Target, the UPF0102 protein EDC37_107119 from Pectinatus: MKKRNIGRLGENIAADYLRDCGYQILAMNYTAKCGEIDIIAKHEDLIVFVEVKTRKNSLYGTAAQAVDYRKQKKIIRTAYLYITLQQYDVSYRFDVIEIYYNFFGQYKLNHIEGAFEV

Starting binder, a 121-residue nanobody: QVQLQESGGGLVQPGGSLRLSCAASGFFTDNDHLSWVRQAPGEGREWVSTIIVLFDSTYYADSVEGRFTIARDNVKNTLYLLMDSLKSDDTAVYYCARRIVIGGRLSHLYWGQGTQVTVSS

Backbone model:
């Protein structure tokens, strides 16, 4: 049974968008015991941890909703584990990509760079 | 000069226990990631365990989880690795490492010189 069909579609859209913007996708659905990260990507020497949010029946351009504090903490914990396992110095950033579906299955995308910090 | 110095290694039989120590010459802060890493002969370095000080949280490689415990003593500025139920596969040189997060960047600060752990079968 697929766990997140709609979330997986949004994540694939976000990954394609990031590739088109020159990012290299390092991992999808990275899971550790402390949490999960939807997409880990690299742009030049920057590691970017991306949370993908899907919004249905919402108009594009609605003010982005912040990732709630508890979710932010889990993402940060998981990211810190990821970067500590790298063999090199790591610069990083936390992004949000919002995917807005309309009634006809079309979508628009909003990429929020540096959406939250530690 | 900030340094890390490991001690407590030695020869032990399978099923035995050891406690490794890593003395640091400076205070640990919330920006620290404190780790143990090991290297068996002819192999690359393998991550063993980390404390992320900001969250006061500990993490272990699957190969050691349930057998090893990482801990720190802020008064003595010392990182520990308590190793129980040792196996021959745990034979390696064990290193401590201290890395610091500043301005969205995680960098190495220091590595220790290593302490040998040998588990003879």
């Amino acid at each position: 049974m697929k766990k997140r069909n709609i979330g997986r579609l949004g994540e694939n859209i976000a990954a394609d968008y990031l590739r088109d913007c020159g990012y290299q996708i390092l991992a999808m659905n990275y899971t550790a015991k402390c949490g999960e990260i939807d997409i880990i990507a690299k742009h030049e020497d920057l590691i970017v941890f991306v949370e993908v949010k899907t919004r249905k029946n919402s108009l594009y351009g609605t003010a982005a909703q912040a990732v709630d504090y508890r979710k932010q903490k889990k993402i940060i914990r998981t990211a810190y584990l990821y970067i500590t396992l790298q063999q090199y110095d790591v610069s990083y950033r936390f992004d949000v990509i919002e995917i807005y579906y309309n009634f006809f299955g079309q979508y628009k995308l909003n990429h929020i760079e540096g959406a939250f910090e530690v | 000069q900030v340094q890390l110095q490991e001690s407590g290694g030695g020869l032990v039989q399978p099923g035995g226990s050891l406690r490794l120590s890593c003395a640091a010459s400076g205070f640990f802060t919330d920006n620290d990631h404190l780790s143990w890493v090991r290297q068996a002969p002819g192999e690359g370095r393998e991550w063993v365990s980390t404390i992320i000080v900001l969250f006061d949280s500990t993490y272990y490689a699957d190969s050691v989880e349930g057998r090893f415990t990482i801990a720190r003593d802020n008064v003595k500025n010392t990182l520990y690795l308590l190793m129980d139920s040792l196996k021959s596969d745990d034979t390696a040189v064990y290193y401590c490492a201290r890395r610091i997060v500043i301005g969205g960047r995680l960098s190495h600060l220091y590595w220790g010189q290593g302490t040998q752990v040998t588990v003879s079968s």

Residues are numbered sequentially along each chain, not by an antibody scheme. The target site comprised a helical face from K73 to L85, a loop containing acidic D89, a strand bearing S91 and Y92, and nearby K33 and C34. The helical face combined basic K73 and R77 with hydrophobic I76, Y80, L81, I83 and L85. The binder covered it with CDR1, CDR2 and framework W47, while CDR3 followed the loop and strand.

All structures and outcomes were computed, and none was measured experimentally. Each candidate was made from and compared with the template, the best design up to that point.

## Candidate 1: Y59R and R99S

Y59R with R99S was a large predicted loss for binding. In the template, CDR2 Y59 lay against target C34 and L81, and CDR3 R99 hydrogen-bonded to the target backbone at T84, Q86 and Y88. The candidate could not be placed reliably, perhaps because two separate anchors had changed at once.

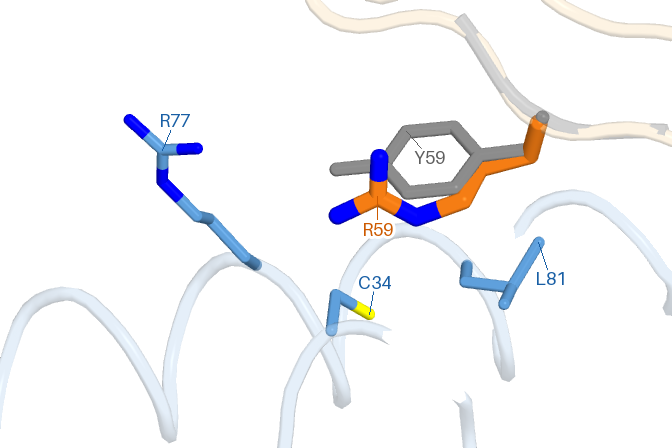
Y59R overlaid on the template pose near target C34, R77 and L81, with the old side chain gray, the new one orange and target residues blue. Throughout, dashed lines are the polar contacts of just the one model drawn; the text follows the consensus of the predictions, so the two can differ.

## Candidate 2: L106R and L109S

L106R with L109S likely favored complex formation. In CDR3, L106 had rested on target I83 and T84, whereas R106 hydrogen-bonded to the backbone of target D89 and, through its own backbone, to S91. L109 had lacked a steady partner, but S109 bonded to target D89 through both side chain and backbone. Binder R99 also gained a salt bridge to that aspartate, suggesting that polar groups suited this loop. This candidate became the template.

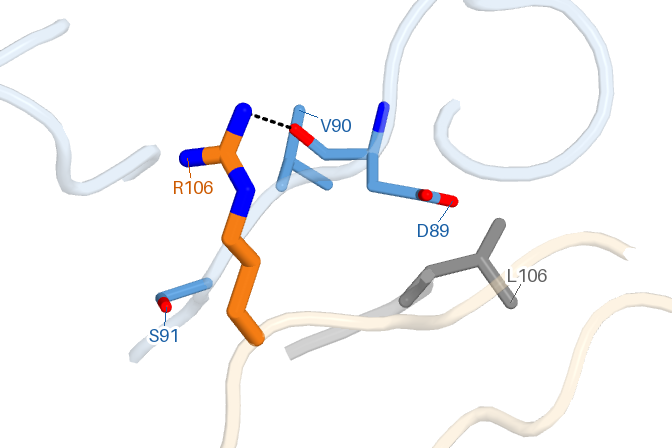
L106R near target D89, V90 and S91, with the old binder overlaid on the new pose.

## Candidate 3: I52F and R105K

The predicted effect of I52F with R105K on affinity was beneficial. In CDR2, I52 had touched target Y80, and the larger F52 reached L81 too. CDR3 position 105 only grazed target V90 and S91 with either side chain. Broader hydrophobic coverage may have helped, although neither substitution was tested alone. Both were carried forward.

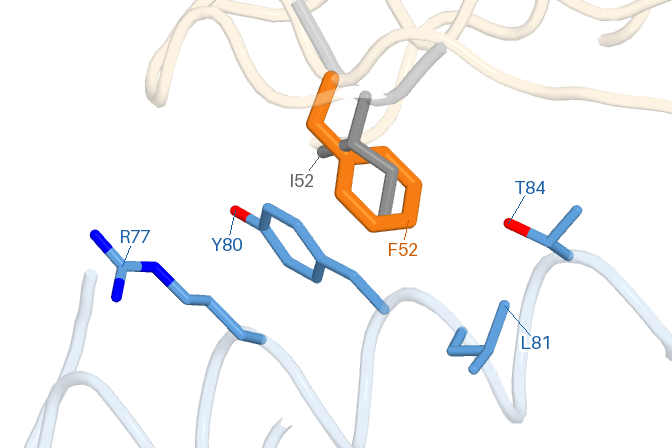
I52F beside target R77, Y80, L81 and T84.

## Candidate 4: H33L and V101T

The H33L, V101T variant was predicted to lose much of its affinity. CDR1 H33 had contacted target Y80, and CDR3 V101 target Y92. No dependable binding mode emerged. Threonine's hydroxyl may have suited that packing site poorly, but the two effects could not be separated.

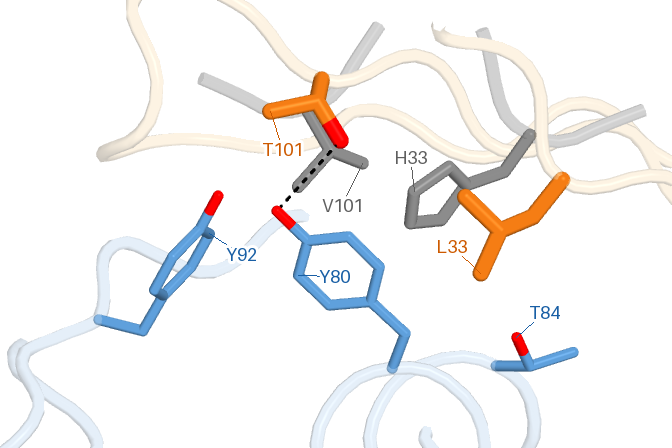
V101T and H33L with target Y80, T84 and Y92.

## Candidate 5: F52I and Y59F

F52I with Y59F was a predicted loss for binding. I52 still met target Y80 and L81, while F59, lacking tyrosine's hydroxyl, kept target C34 and added L81. These contacts did not explain the decline.

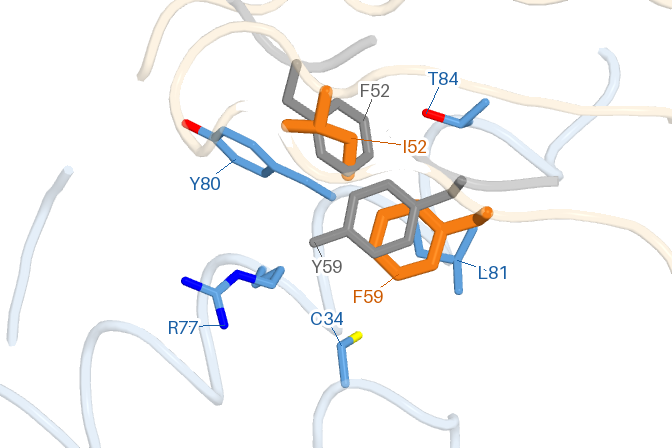
F52I and Y59F with target C34, R77, Y80, L81 and T84.

## Candidate 6: S35G and F55D

S35G with F55D likely disfavored complex formation strongly. CDR1 S35 had only brushed target T84, but CDR2 F55 had spanned target K73, I76, R77 and Y80. The candidate had no trustworthy placement. Aspartate might seem suited to basic neighbours, yet charge probably could not replace the ring's packing surface.

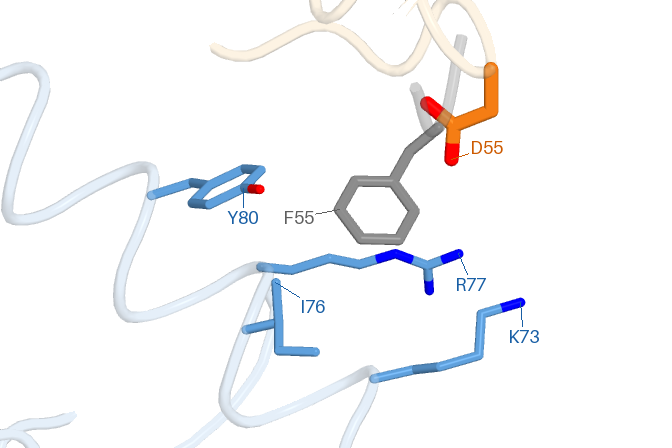
F55D overlaid on the template pose near target K73, I76, R77 and Y80.

## Candidate 7: H33L and F52I

The computed effect of H33L with F52I on affinity was beneficial. L33 kept histidine's contact with target Y80 and added I83. I52 retained target Y80 and L81 and added R77, although binder F55 lost target Y80. The two aliphatic side chains apparently fitted the helix well together. Each had appeared in a poorer candidate, so the accompanying substitution mattered. This pair entered the template.

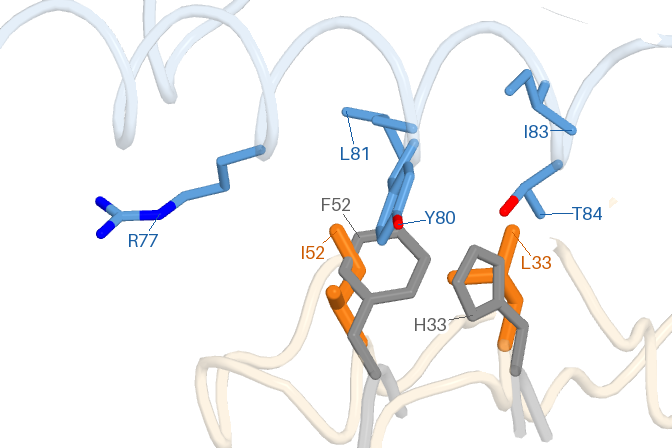
F52I and H33L with target R77, Y80, L81, I83 and T84.

## Candidate 8: L33S and F55L

The L33S, F55L variant was expected to lose affinity sharply. L33 had covered target Y80 and I83, and F55 target K73, I76 and R77. No reliable complex was obtained, plausibly because both replacements offered the helix less nonpolar surface.

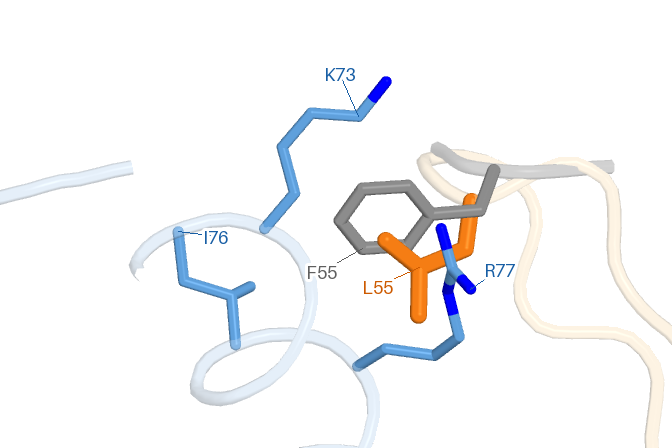
F55L overlaid on the template pose near target K73, I76 and R77.

## Candidate 9: G103R and R106L

G103R with R106L was a modelled loss for binding. The G103 backbone had hydrogen-bonded to target Y92, whereas R103 found no lasting partner. L106 gave up arginine's bonds to target D89 and S91 and only skimmed V90 and Y92. CDR3 thus seemed to loosen at both positions.

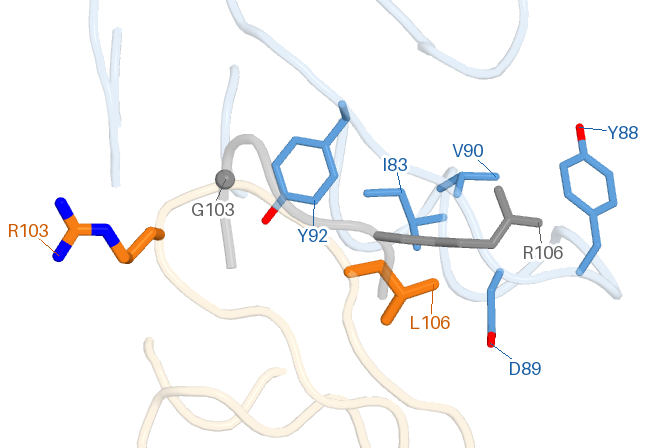
R106L and G103R near target I83, Y88, D89, V90 and Y92, with the old binder overlaid on the new pose.

## Candidate 10: I52Y and Y59L

I52Y with Y59L likely disfavored complex formation by a wide margin. Y52 hydrogen-bonded to the backbone of target R77 but left Y80 and L81. L59 kept target C34 and exchanged R77 and L81 for K33. Binder L33, W47 and T50 also lost helix contacts, so the added bonding apparently could not offset the lost packing.

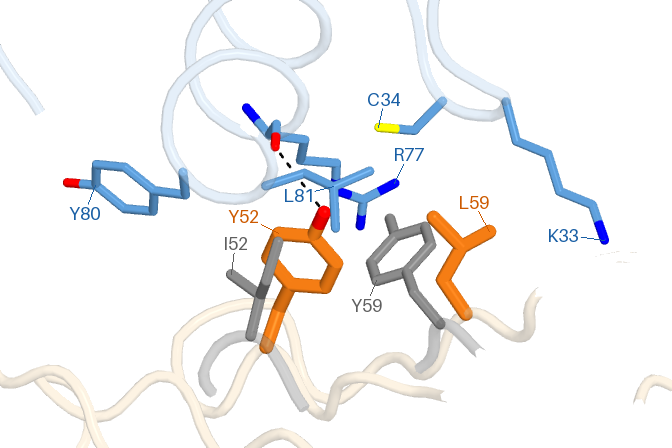
I52Y and Y59L with target K33, C34, R77, Y80 and L81.

## Candidate 11: Y59R and G104R

The expected effect of Y59R with G104R on affinity was detrimental. R59 kept target C34 and L81 but brought a positive charge close to R77, a plausible source of repulsion. R104 preserved the backbone bond to target Y92 and touched R93, another basic residue, while binder R106 lost its bond to target S91.

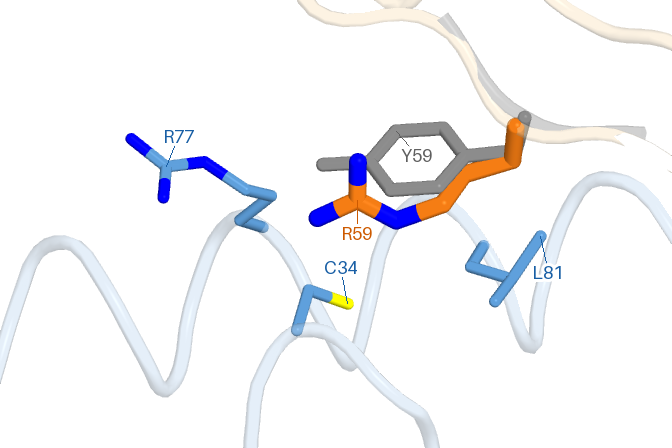
Y59R beside target C34, R77 and L81.

## Candidate 12: G103P and S109R

The G103P, S109R variant was predicted to lose affinity. Proline restricts the backbone and lacks an amide hydrogen, and P103 lost glycine's bond to target Y92. R109 left target D89 for the backbone of T84 and Q86. Binder R106 and S107 also lost bonds to target D89, suggesting a wider disturbance of that network.

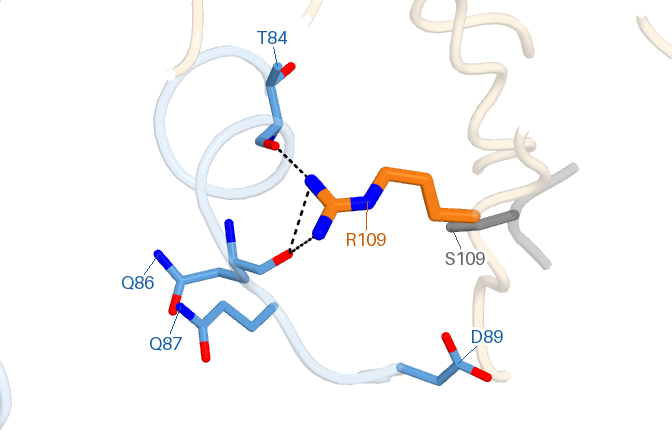
S109R with target T84, Q86, Q87 and D89.

## Candidate 13: V101Q and H108A

V101Q with H108A was predicted to be roughly binding-neutral. Q101 stayed against target Y80 and replaced packing on Y92 with a hydrogen bond. CDR3 position 108 remained marginal to target D89. New helix contacts may have balanced losses elsewhere, including the binder's R99 salt bridge. The template was retained.

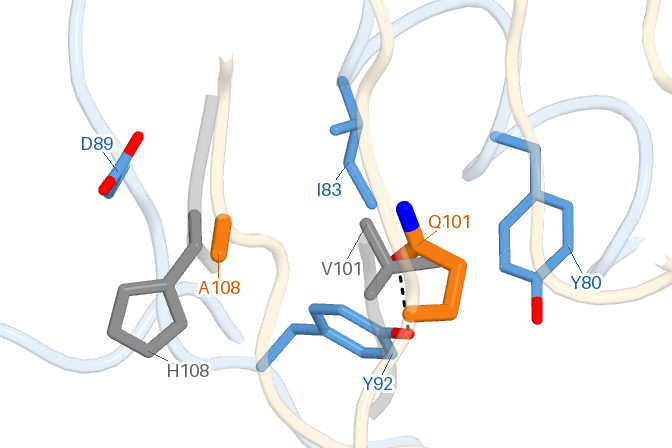
V101Q and H108A with target Y80, I83, D89 and Y92.

## Candidate 14: L33H and G104F

L33H with G104F likely disfavored complex formation severely. H33 kept target Y80 but traded packing on I83 for a hydrogen bond to T84. F104 lost glycine's backbone pairing with target Y92, instead bonding to S91 and touching R93. CDR2 also lost contacts with target K73 and R77, so the fit probably suffered at both helix and strand.

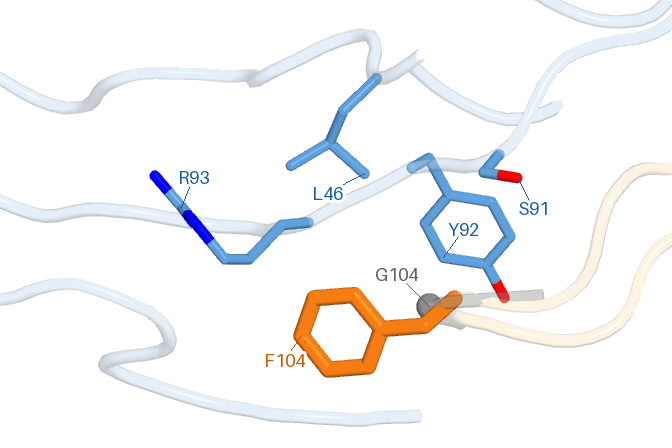
G104F with target L46, S91, Y92 and R93.

## Candidate 15: R99Y and S109K

The modelled effect of R99Y with S109K on affinity was detrimental. Y99 lay against target I83, D89 and V90 and still bonded to the loop backbone, but could not form arginine's salt bridge. K109 reached the backbone of target T84 and Q86 while losing serine's side-chain bond to D89. Weaker engagement of this aspartate may have outweighed the additions.

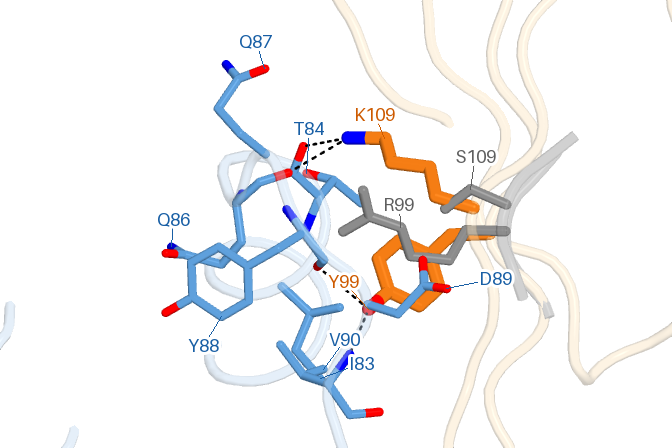
R99Y and S109K with target I83, T84, Q86, D89 and V90.

## Candidate 16: G104F and R106A

The G104F, R106A variant was predicted to lose a great deal of affinity. F104 kept the backbone bond to target Y92 and added packing there and on E117. A106 paired with the backbone of target V90 but lost arginine's contacts with D89 and S91. The binder's R99 salt bridge also disappeared, again hinting that the acidic loop mattered.

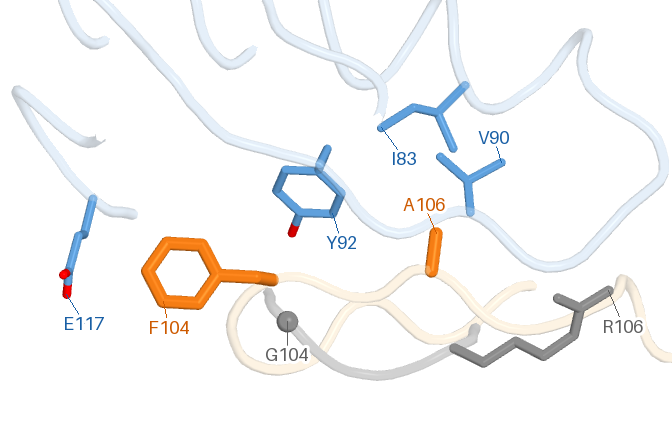
R106A and G104F near target I83, V90, Y92 and E117, with the old binder overlaid on the new pose.

## Candidate 17: S35L and S109Y

S35L with S109Y was a computed loss for binding. L35 made fuller contact with target T84, and Y109 bonded to that residue's backbone and leaned on target Q87. However, binder positions 106, 107 and 109 all lost hydrogen bonds to target D89, possibly because the added bulk displaced CDR3.

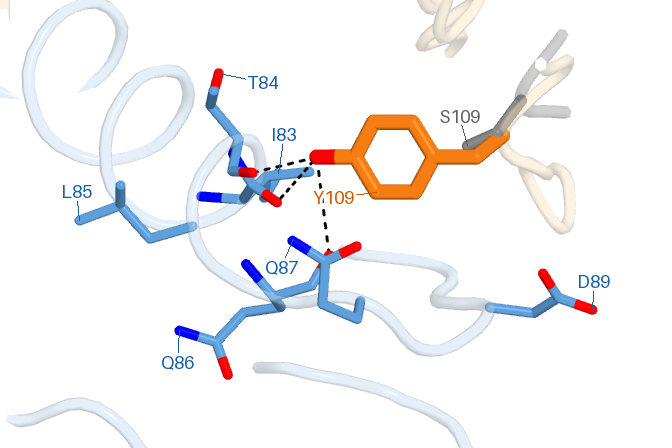
S109Y with target I83, T84, L85, Q86, Q87 and D89.

## Candidate 18: L33Y and F55D

L33Y with F55D likely disfavored complex formation heavily. Tyrosine may have crowded the space L33 occupied by target Y80 and I83, while aspartate removed the ring that had covered target K73, I76 and R77. Without a credible pose, neither explanation could be checked.

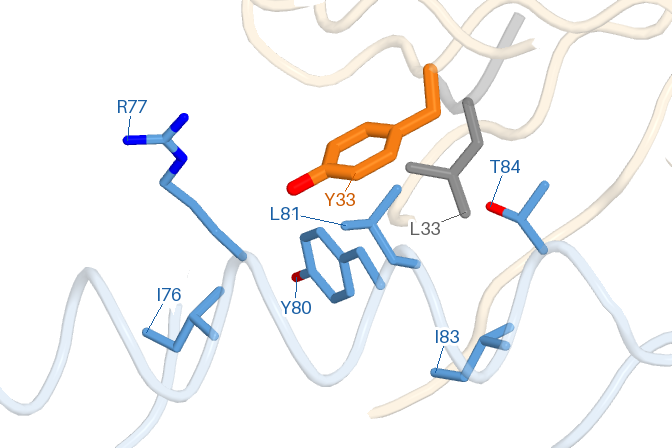
L33Y with target I76, R77, Y80, L81, I83 and T84.

## Candidate 19: K105R and S109L

Essentially no effect on affinity was expected from K105R with S109L. Unlike the peripheral K105, R105 formed a salt bridge with target E117 and a backbone bond with Y92. L109 lost serine's side-chain bond to target D89 but kept the backbone bond and settled against Q87 and Y88. The binder's R99 salt bridge was lost. Gains and losses apparently cancelled, and the template stayed.

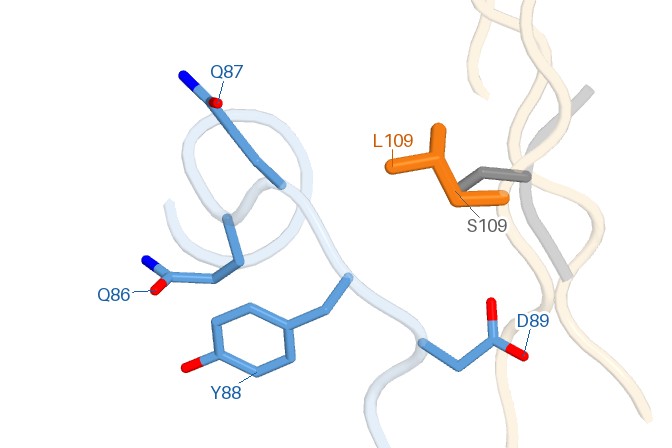
S109L with target Q86, Q87, Y88 and D89.

## The resulting design

Candidate 7 was the best overall, with predicted binding far better than the start's. It carried H33L, R105K, L106R and L109S, position 52 having returned to isoleucine.

Final sequence: QVQLQESGGGLVQPGGSLRLSCAASGFFTDNDLLSWVRQAPGEGREWVSTIIVLFDSTYYADSVEGRFTIARDNVKNTLYLLMDSLKSDDTAVYYCARRIVIGGKRSHSYWGQGTQVTVSS

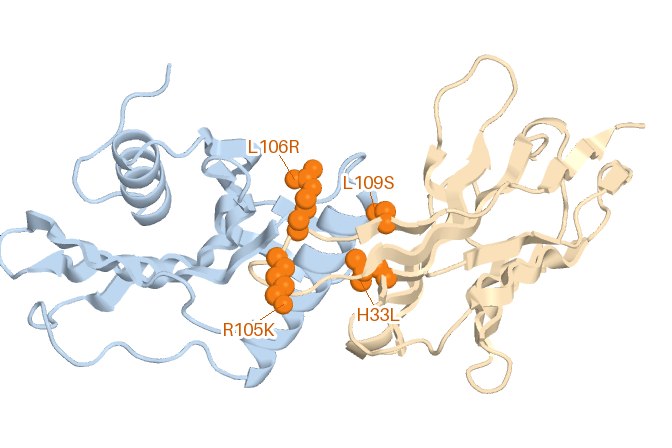
The final complex, with the target pale blue, the binder pale orange and side chains differing from the start as orange spheres.

## What the predictions favored

Because substitutions came in pairs, preferences at single positions remain inferences. Against the target helix, the predictions favored a hydrophobic binder surface: aliphatic L33 and I52 with aromatic F55 and Y59, supported by W47 and T50. Binder E65 added a salt bridge to target K33.

Around target D89, they favored arginines at binder positions 99 and 106 and small hydrogen-bonding residues, S107 and S109. Leucine at 109 was tolerated alongside K105R. At target Y92, they favored backbone bonds from binder G103 and G104, with V101 packing nearby.

The changes to avoid were those found in poorer candidates: removing the ring at binder position 55, placing positive charge at 59 beside target R77, putting serine or tyrosine at binder position 33, or replacing the CDR3 glycines. New contacts seldom compensated in the predictions for disrupting helix packing or the network around target D89.